# Designing an antibody Fv against an acyl carrier protein

This site poses a mixed chemical problem: greasy side chains lie among many acidic ones, so a binder has to cover nonpolar surface without leaving buried negative charges unpaired. The target is an acyl carrier protein from Erysipelotrichales.

Target sequence: MEYFDRIKEVLNDKLHGKELTLDSSFRDLGIDSLDLVDLVFELEEEIGVEFEDEELMSITTVKDLLTLIDKKTA

Starting antibody: VH: EVQLQESGPGLVKPSQSLSLTCTVTGYSIIGFISYNWLRQLPGNKLEWMGYIRLRGRIVYNPSLKRRISITRDTSKNQFFLQLNSVTTEDTATYYCARLEIALFTMTYYWGQGTSVTVSS VL: DIQMTQTTSSLSASLGDRVTISCRASQDISNYLNWYQQKPDGTVKLLIYYASKLQSGVPSRFSGSGSGTDYSLTISNLDQDDIATYFCQQFRSNPYTFGGGTKLEIK

Predicted structure:
Amino acid sequence: MEYFDRIKEVLNDKLHGKELTLDSSFRDLGIDSLDLVDLVFELEEEIGVEFEDEELMSITTVKDLLTLIDKKTA
Amino acid sequence: EVQLQESGPGLVKPSQSLSLTCTVTGYSIIGFISYNWLRQLPGNKLEWMGYIRLRGRIVYNPSLKRRISITRDTSKNQFFLQLNSVTTEDTATYYCARLEIALFTMTYYWGQGTSVTVSS
Amino acid sequence: DIQMTQTTSSLSASLGDRVTISCRASQDISNYLNWYQQKPDGTVKLLIYYASKLQSGVPSRFSGSGSGTDYSLTISNLDQDDIATYFCQQFRSNPYTFGGGTKLEIK
């Protein structure tokens, strides 16, 4: 299941015209910690899972988040 | 600044339940927040026991999951540990700790610790 | 479970020295390793996370290094305030296990 478009939708108001790619760093996109927490919370609710603390440490880029989602939804 | 304080009985009899309270003061909501319980057994043996996430997710150390319960009262900023069917091997100093994770950074605030002895 | 080994249980050094405390994991932990300082009064502070990153407020004379299974904490310019027991912890997978600690004394 592809969640890239969902991430783009949730972040749309925060991107300020920046292009979202798999290699986009949340920090370089200007996404602060609160925005990231809100994004992950919405995704967890949609998927019906919660990520472990060590998994949360791995989230730096859009690809990192998608990889984690794939792991939890297999 | 976030501060944590453990409280509860210092002496518990074998086969009973150990109950501890973590009271949190100060405030910072930045990142993914979990409240952890840890203990230090004799011989400098630190053990992570489990956590409760601010949003309610609970994760336990598998070695304890049959006996442990972690709960919260967000209205009082309190988190609770219950360990059932204790033995003398549960004699330890118990800590609560707040872990904050965001954007590949970690901050971890520990309480001062409280000593619990399990003996008849 | 991932076992963490600190083979040196006690270490004695002089003020101003540089000391290195070692920690070994039973399998690759991919830099998911934390270092903690426990003062004699029992208080615990995180010093280093993800093998080499300093927590805010930790003096730069503390540094962490290593990869895979072998990790080290280095304390430079030893200060009286560094009298403590130092623990490593893997943060790779549940249960998040600790090493046995290395007690540092200033002679």

All structures and outcomes here are computed rather than measured. Residues are numbered sequentially along each chain, not by an antibody numbering scheme. Each design is built on and compared with the current lead, which is initially the starting antibody.

## Heavy-chain Leu103Phe + light-chain Tyr32Phe

Could this pair strengthen binding? Yes, it is predicted to, and it becomes the current lead.

In CDR-H3, Leu103 lies against the target's Asp32, Ser33 and Leu36, whereas Phe103 reaches a greasier patch of Leu36, Val37, Val40, Leu56 and Ile59. In CDR-L1, Phe32 rests on the target's Glu54, which the tyrosine only grazes. Better nonpolar packing may explain the gain, though the two substitutions are not separated here.

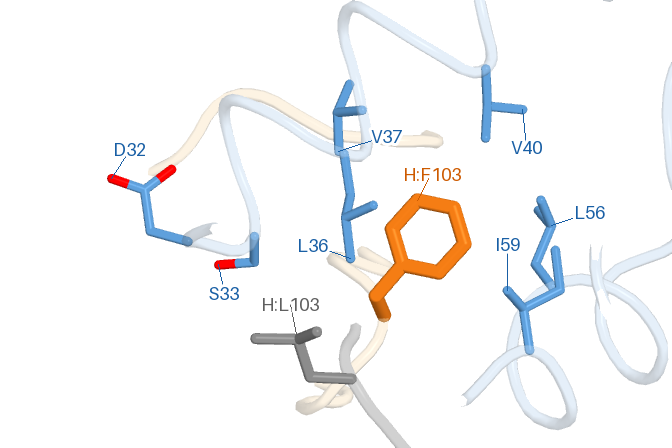
Heavy-chain Leu103Phe, with the old side chain in gray, the new in orange, and target residues including Leu36, Val40 and Ile59 in blue. The close-ups each come from a single predicted structure, whose polar contacts are dashed; the description keeps to bonds found in a majority of the models.

## Light-chain Lys53Arg + Asn94Leu

Is this design a better, worse or equivalent binder? It is predicted to be better, and both substitutions are kept.

Neither old residue holds a steady contact. Arg53 in CDR-L2 now brushes the target's Met57, and Leu94 in CDR-L3 brushes its Glu52. Light-chain Tyr96 gains a hydrogen bond to target Asp53, while heavy-chain Phe103 trades Val37, Val40 and Leu56 for the target's Phe26. The benefit may be indirect.

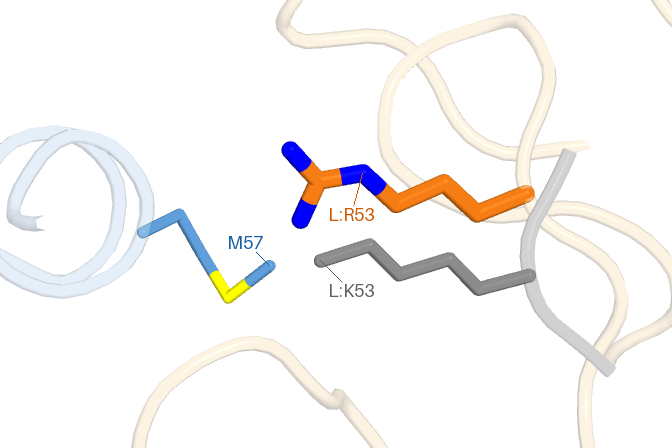
Light-chain Lys53Arg beside target Met57.

## Heavy-chain Phe32Val + Arg57Ser

This design and the current lead bind about equally: true or false? False; it is predicted to bind worse, and is dropped.

In CDR-H1, the smaller Val32 keeps the target's Val40 and Leu56 but loses Val37 and Phe41. In CDR-H2, Ser57 hydrogen-bonds to target Glu50 but cannot replace the arginine's salt bridge to Glu52. Either loss could be responsible.

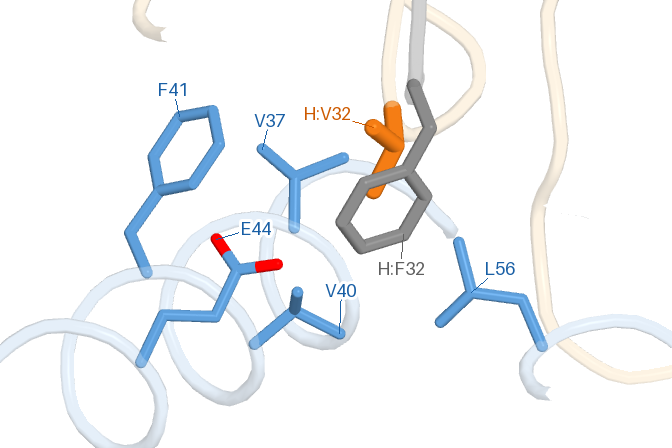
Heavy-chain Phe32Val with target Val37, Val40, Phe41 and Leu56.

## Heavy-chain Met106Gly + light-chain Arg92Tyr

Could these substitutions raise affinity? No, predicted binding is far worse, so the current lead stays.

Heavy-chain Met106 lies against the target's Met57, which glycine hardly reaches. Light-chain Arg92 grazes target Glu54, whereas Tyr92 contacts Lys71, including through a backbone hydrogen bond, and the whole pose shifts. Lost packing, lost positive charge or both may unsettle the fit.

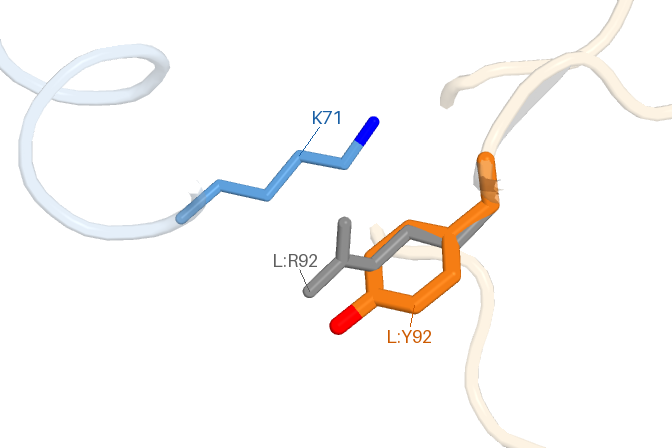
Light-chain Arg92Tyr near target Lys71, with the old binder laid onto the new pose.

## Heavy-chain Ile29Ser

Does this make a better, worse or equivalent binder? A better one is predicted, and it becomes the current lead.

Neither residue at this CDR-H1 position steadily touches the target, and heavy-chain Phe104 loses its contact with target Thr60. The contacts do not explain the gain.

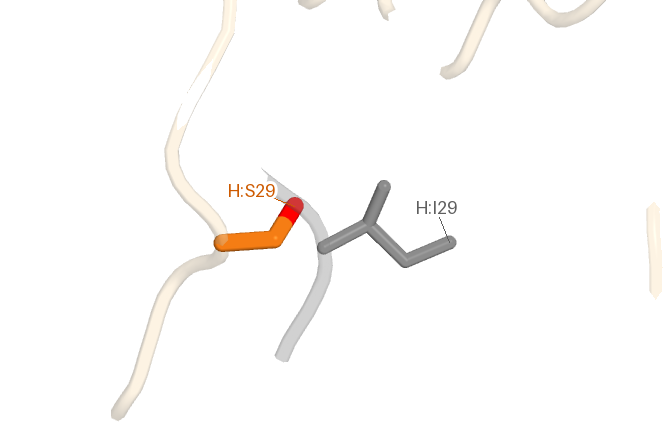
Heavy-chain Ile29Ser, with no target residue close enough to draw.

## Heavy-chain Phe104Asp + Thr105Asp

Is it true that this pair leaves binding about level? Yes, that is the prediction, and the current lead stands.

Phe104 lies against the target's Arg27, and Asp104 forms a salt bridge with it instead. Position 105 only skims target Met57 either way. The new bridge may be offset by the loss of another, between heavy-chain Arg55 and target Glu50.

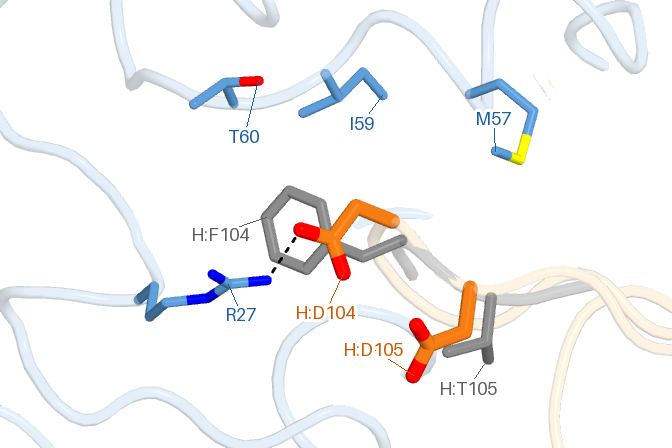
Heavy-chain Phe104Asp + Thr105Asp near target Arg27 and Met57.

## Heavy-chain Ile30Thr + Phe104Val

Might this pair tighten binding? Yes, the model favors it, and both substitutions carry forward.

Ile30 only grazes the target's Leu34, while Thr30 makes a backbone hydrogen bond with its Ser33. Val104 leaves target Arg27 and sits lightly by Met57, Ile59 and Thr60. Heavy-chain Phe103 picks up the target's Arg27 and Asp32. The new hydrogen bond and the repacked CDR-H3 are both plausible contributors.

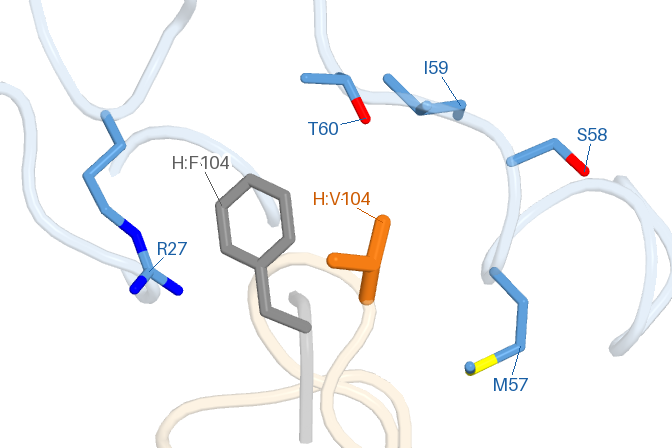
Heavy-chain Phe104Val with target Arg27, Met57, Ile59 and Thr60.

## Heavy-chain Leu54Gln

Is the result better, worse or equivalent? Predicted binding is better, making this the current lead.

Leu54 in CDR-H2 has no steady partner, but Gln54 settles against the target's Phe41. Neighboring heavy-chain Arg55 also regains its salt bridge to target Glu50. Glutamine may suit this border of greasy and charged surface because it can pack while keeping a polar tip.

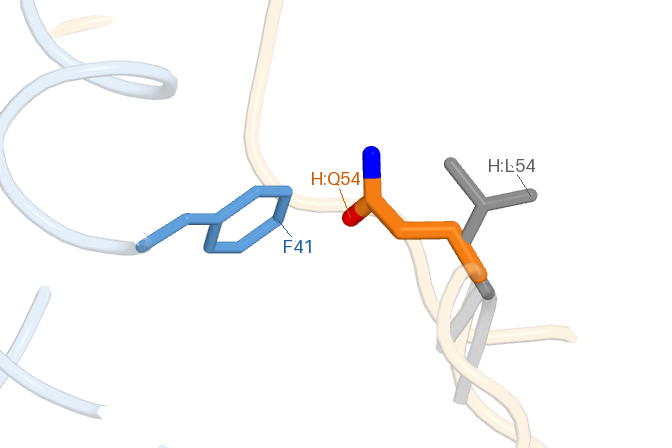
Heavy-chain Leu54Gln beside target Phe41.

## Heavy-chain Arg53Thr + Thr105Ser

True or false: this design matches the current lead? False; it is predicted to bind far worse, and is discarded.

Arg53 forms salt bridges with the target's Glu50 and Asp53 and hydrogen-bonds to the backbone of Phe51. Short, neutral Thr53 offers only a hydrogen bond to Glu50, and heavy-chain Arg55 loses its bridge there too. Position 105 barely meets the target before or after, so losing arginine is the likelier cause, though it is not tested alone.

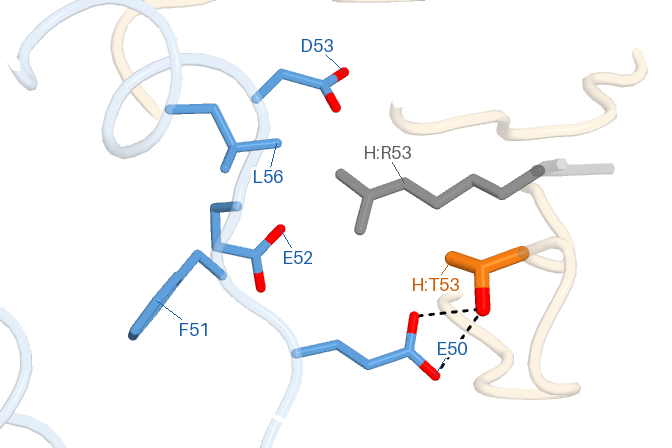
Heavy-chain Arg53Thr with target Glu50, Phe51 and Asp53.

## Heavy-chain Phe103Ala

Could alanine here improve affinity? No, it is expected to weaken binding, so phenylalanine stays.

The ring now spans the target's Phe26, Arg27, Ile31, Asp32, Ser33 and Leu36. Alanine makes only glancing contacts, and the hydrogen bond from heavy-chain Thr30 to target Ser33 disappears. This lone substitution suggests that the patch needs a bulky side chain.

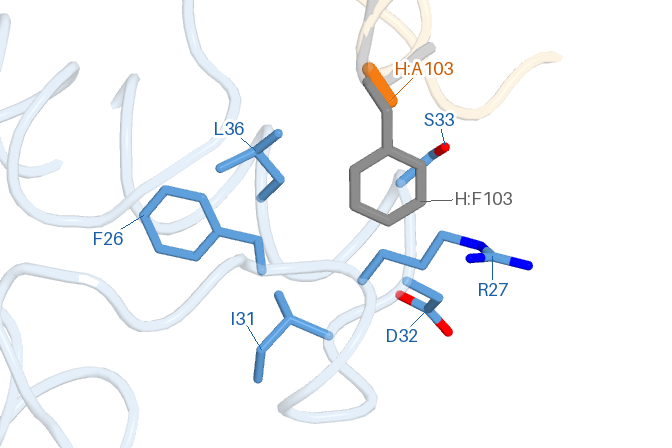
Heavy-chain Phe103Ala with target Phe26, Arg27, Ile31 and Leu36.

## Heavy-chain Ile101Asn + Val104His

Is this a better, worse or equivalent binder? It is computed to be worse, and is not kept.

Ile101 covers the target's Asp53, Leu56 and Met57. Asn101 hydrogen-bonds to Asp53 and still touches Leu56, but gives up Met57. Val104, by now resting on Met57, becomes a histidine that only brushes target Ile59. Heavy-chain Arg53 and Arg55 also lose their bridges to target Glu50. The new hydrogen bonds apparently do not repay these losses.

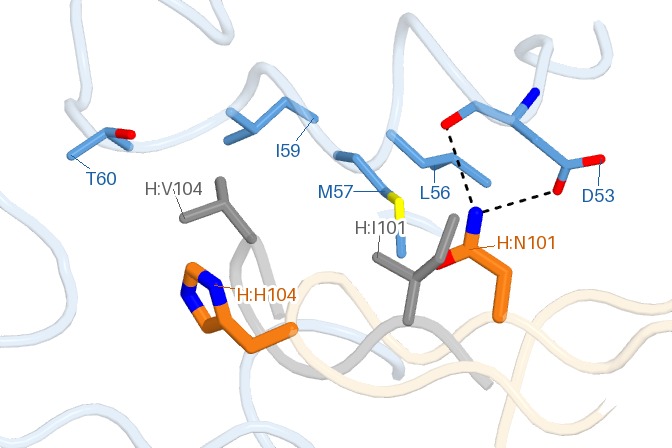
Heavy-chain Ile101Asn + Val104His with target Asp53, Leu56, Met57 and Ile59.

## Light-chain Phe32Ser

Is it true that this design binds much like the current lead? Yes, the prediction is about equal, and the lead is unchanged.

Serine largely gives up the ring's contact with target Glu54, while light-chain Tyr50 gains one with target Met57. The ring seems dispensable, which points toward heavy-chain Phe103 as the source of the first design's gain.

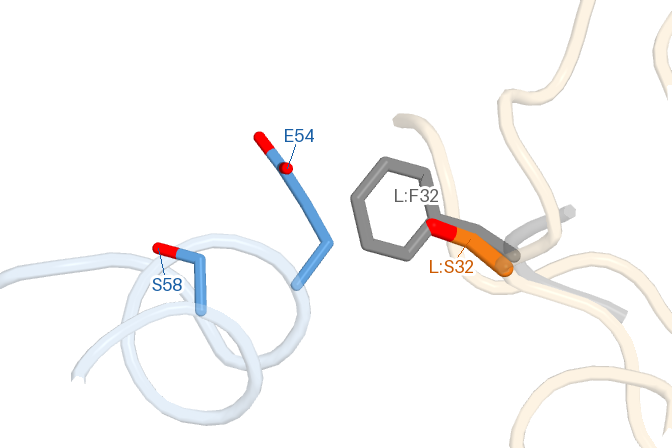
Light-chain Phe32Ser near target Glu54 and Ser58.

## Heavy-chain Gly31Ala + Val104Ala

Could these alanines boost binding? No, it is predicted to stay level, and neither is adopted.

Position 31 only skims the target's Val37 either way, and Ala104 loosens the contact with Met57. New packing by heavy-chain Thr30 and Phe32, on target Val37 and Leu36 respectively, may compensate.

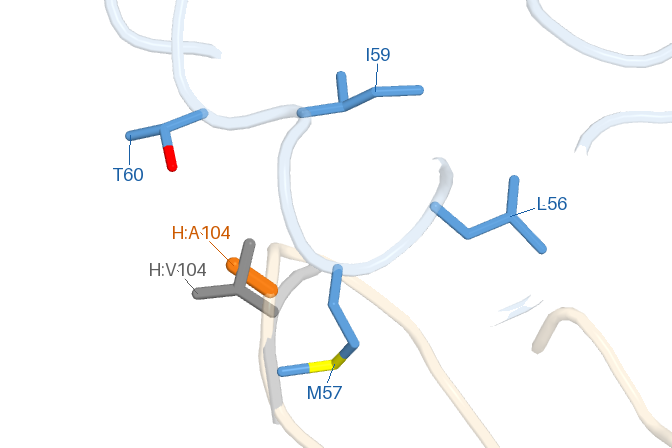
Heavy-chain Val104Ala near target Met57, Ile59 and Thr60.

## Heavy-chain Val104Ile

Is isoleucine better, worse or equivalent? It is equivalent in the model, so valine remains.

Although larger, isoleucine only brushes the target's Met57, Ile59 and Thr60, with no changes elsewhere. The extra carbon seems to find no pocket to fill.

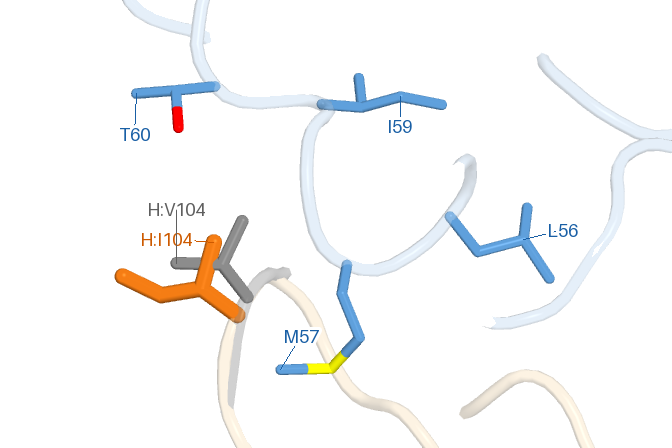
Heavy-chain Val104Ile near target Met57, Ile59 and Thr60.

## Light-chain Arg53Val

True or false: this design and the current lead bind about equally? True, as predicted, and the lead stays.

Valine loses only the arginine's faint touch on target Met57. Positive charge appears unnecessary here, hinting that the earlier paired gain owes more to light-chain Asn94Leu.

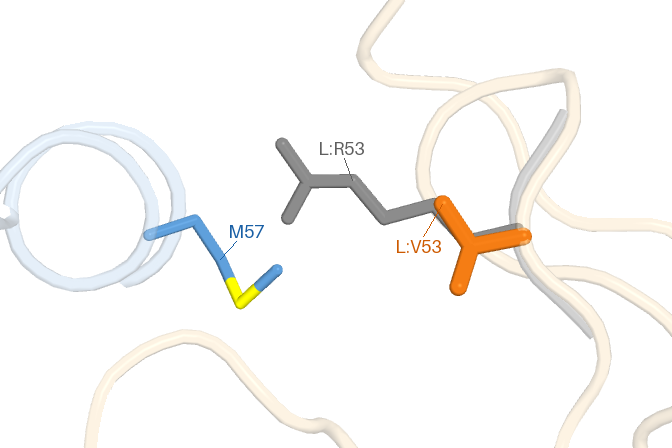
Light-chain Arg53Val beside target Met57.

## Heavy-chain Gln54Gly

Could glycine here enhance binding? No, binding is predicted to weaken, and glutamine is retained.

The contact with target Phe41 vanishes, and heavy-chain Arg53 and Arg55 both lose their bridges to target Glu50. Since glutamine outdoes both leucine and glycine, it may help position these arginines as well as pack.

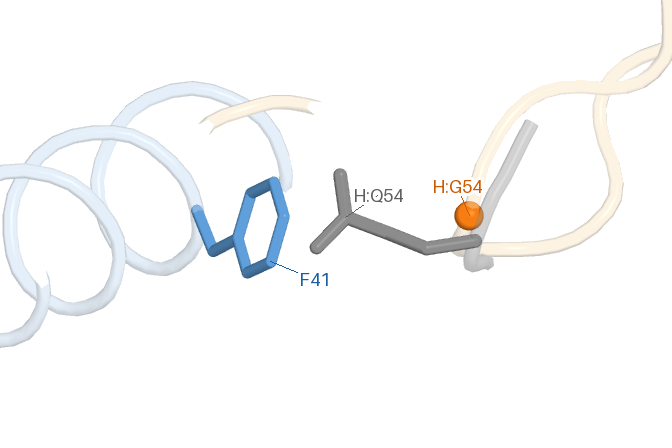
Heavy-chain Gln54Gly beside target Phe41.

## The final design

The best design carries heavy-chain Ile29Ser + Ile30Thr + Leu54Gln + Leu103Phe + Phe104Val and light-chain Tyr32Phe + Lys53Arg + Asn94Leu. It is predicted to bind far better than the starting antibody, with a confidently modeled interface.

Final sequences: VH: EVQLQESGPGLVKPSQSLSLTCTVTGYSSTGFISYNWLRQLPGNKLEWMGYIRQRGRIVYNPSLKRRISITRDTSKNQFFLQLNSVTTEDTATYYCARLEIAFVTMTYYWGQGTSVTVSS VL: DIQMTQTTSSLSASLGDRVTISCRASQDISNFLNWYQQKPDGTVKLLIYYASRLQSGVPSRFSGSGSGTDYSLTISNLDQDDIATYFCQQFRSLPYTFGGGTKLEIK

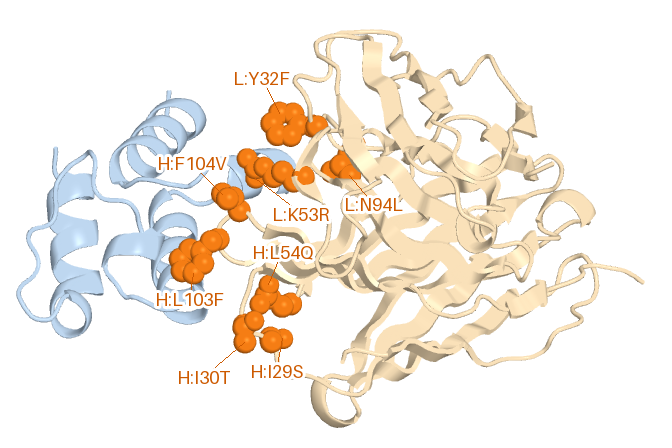
The final complex, with the target in pale blue, the binder in pale orange, and side chains that differ from the start as orange spheres.

## What this target wants

The predictions favor bulky nonpolar side chains over the target's greasy surface: heavy-chain Phe103 against Phe26, Ile31 and Leu36, heavy-chain Phe32 against Val37, Val40 and Phe41, and heavy-chain Ile101 and Met106 against Met57. They also favor heavy-chain arginines at 53, 55 and 57, facing the target's Glu44, Glu50, Glu52 and Asp53. Heavy-chain Gln54 beside target Phe41 and Thr30 beside target Ser33 complete the fit.

Single substitutions support heavy-chain Phe103, Gln54 and, for unexplained reasons, Ser29; the other preferences rest on paired changes or contacts alone. Heavy-chain 104 and light-chain 32 and 53 look tolerant. The predictions argue against shrinking the nonpolar anchors or trading their packing for hydrogen bonds, and against replacing salt-bridging CDR-H2 arginines with short neutral residues.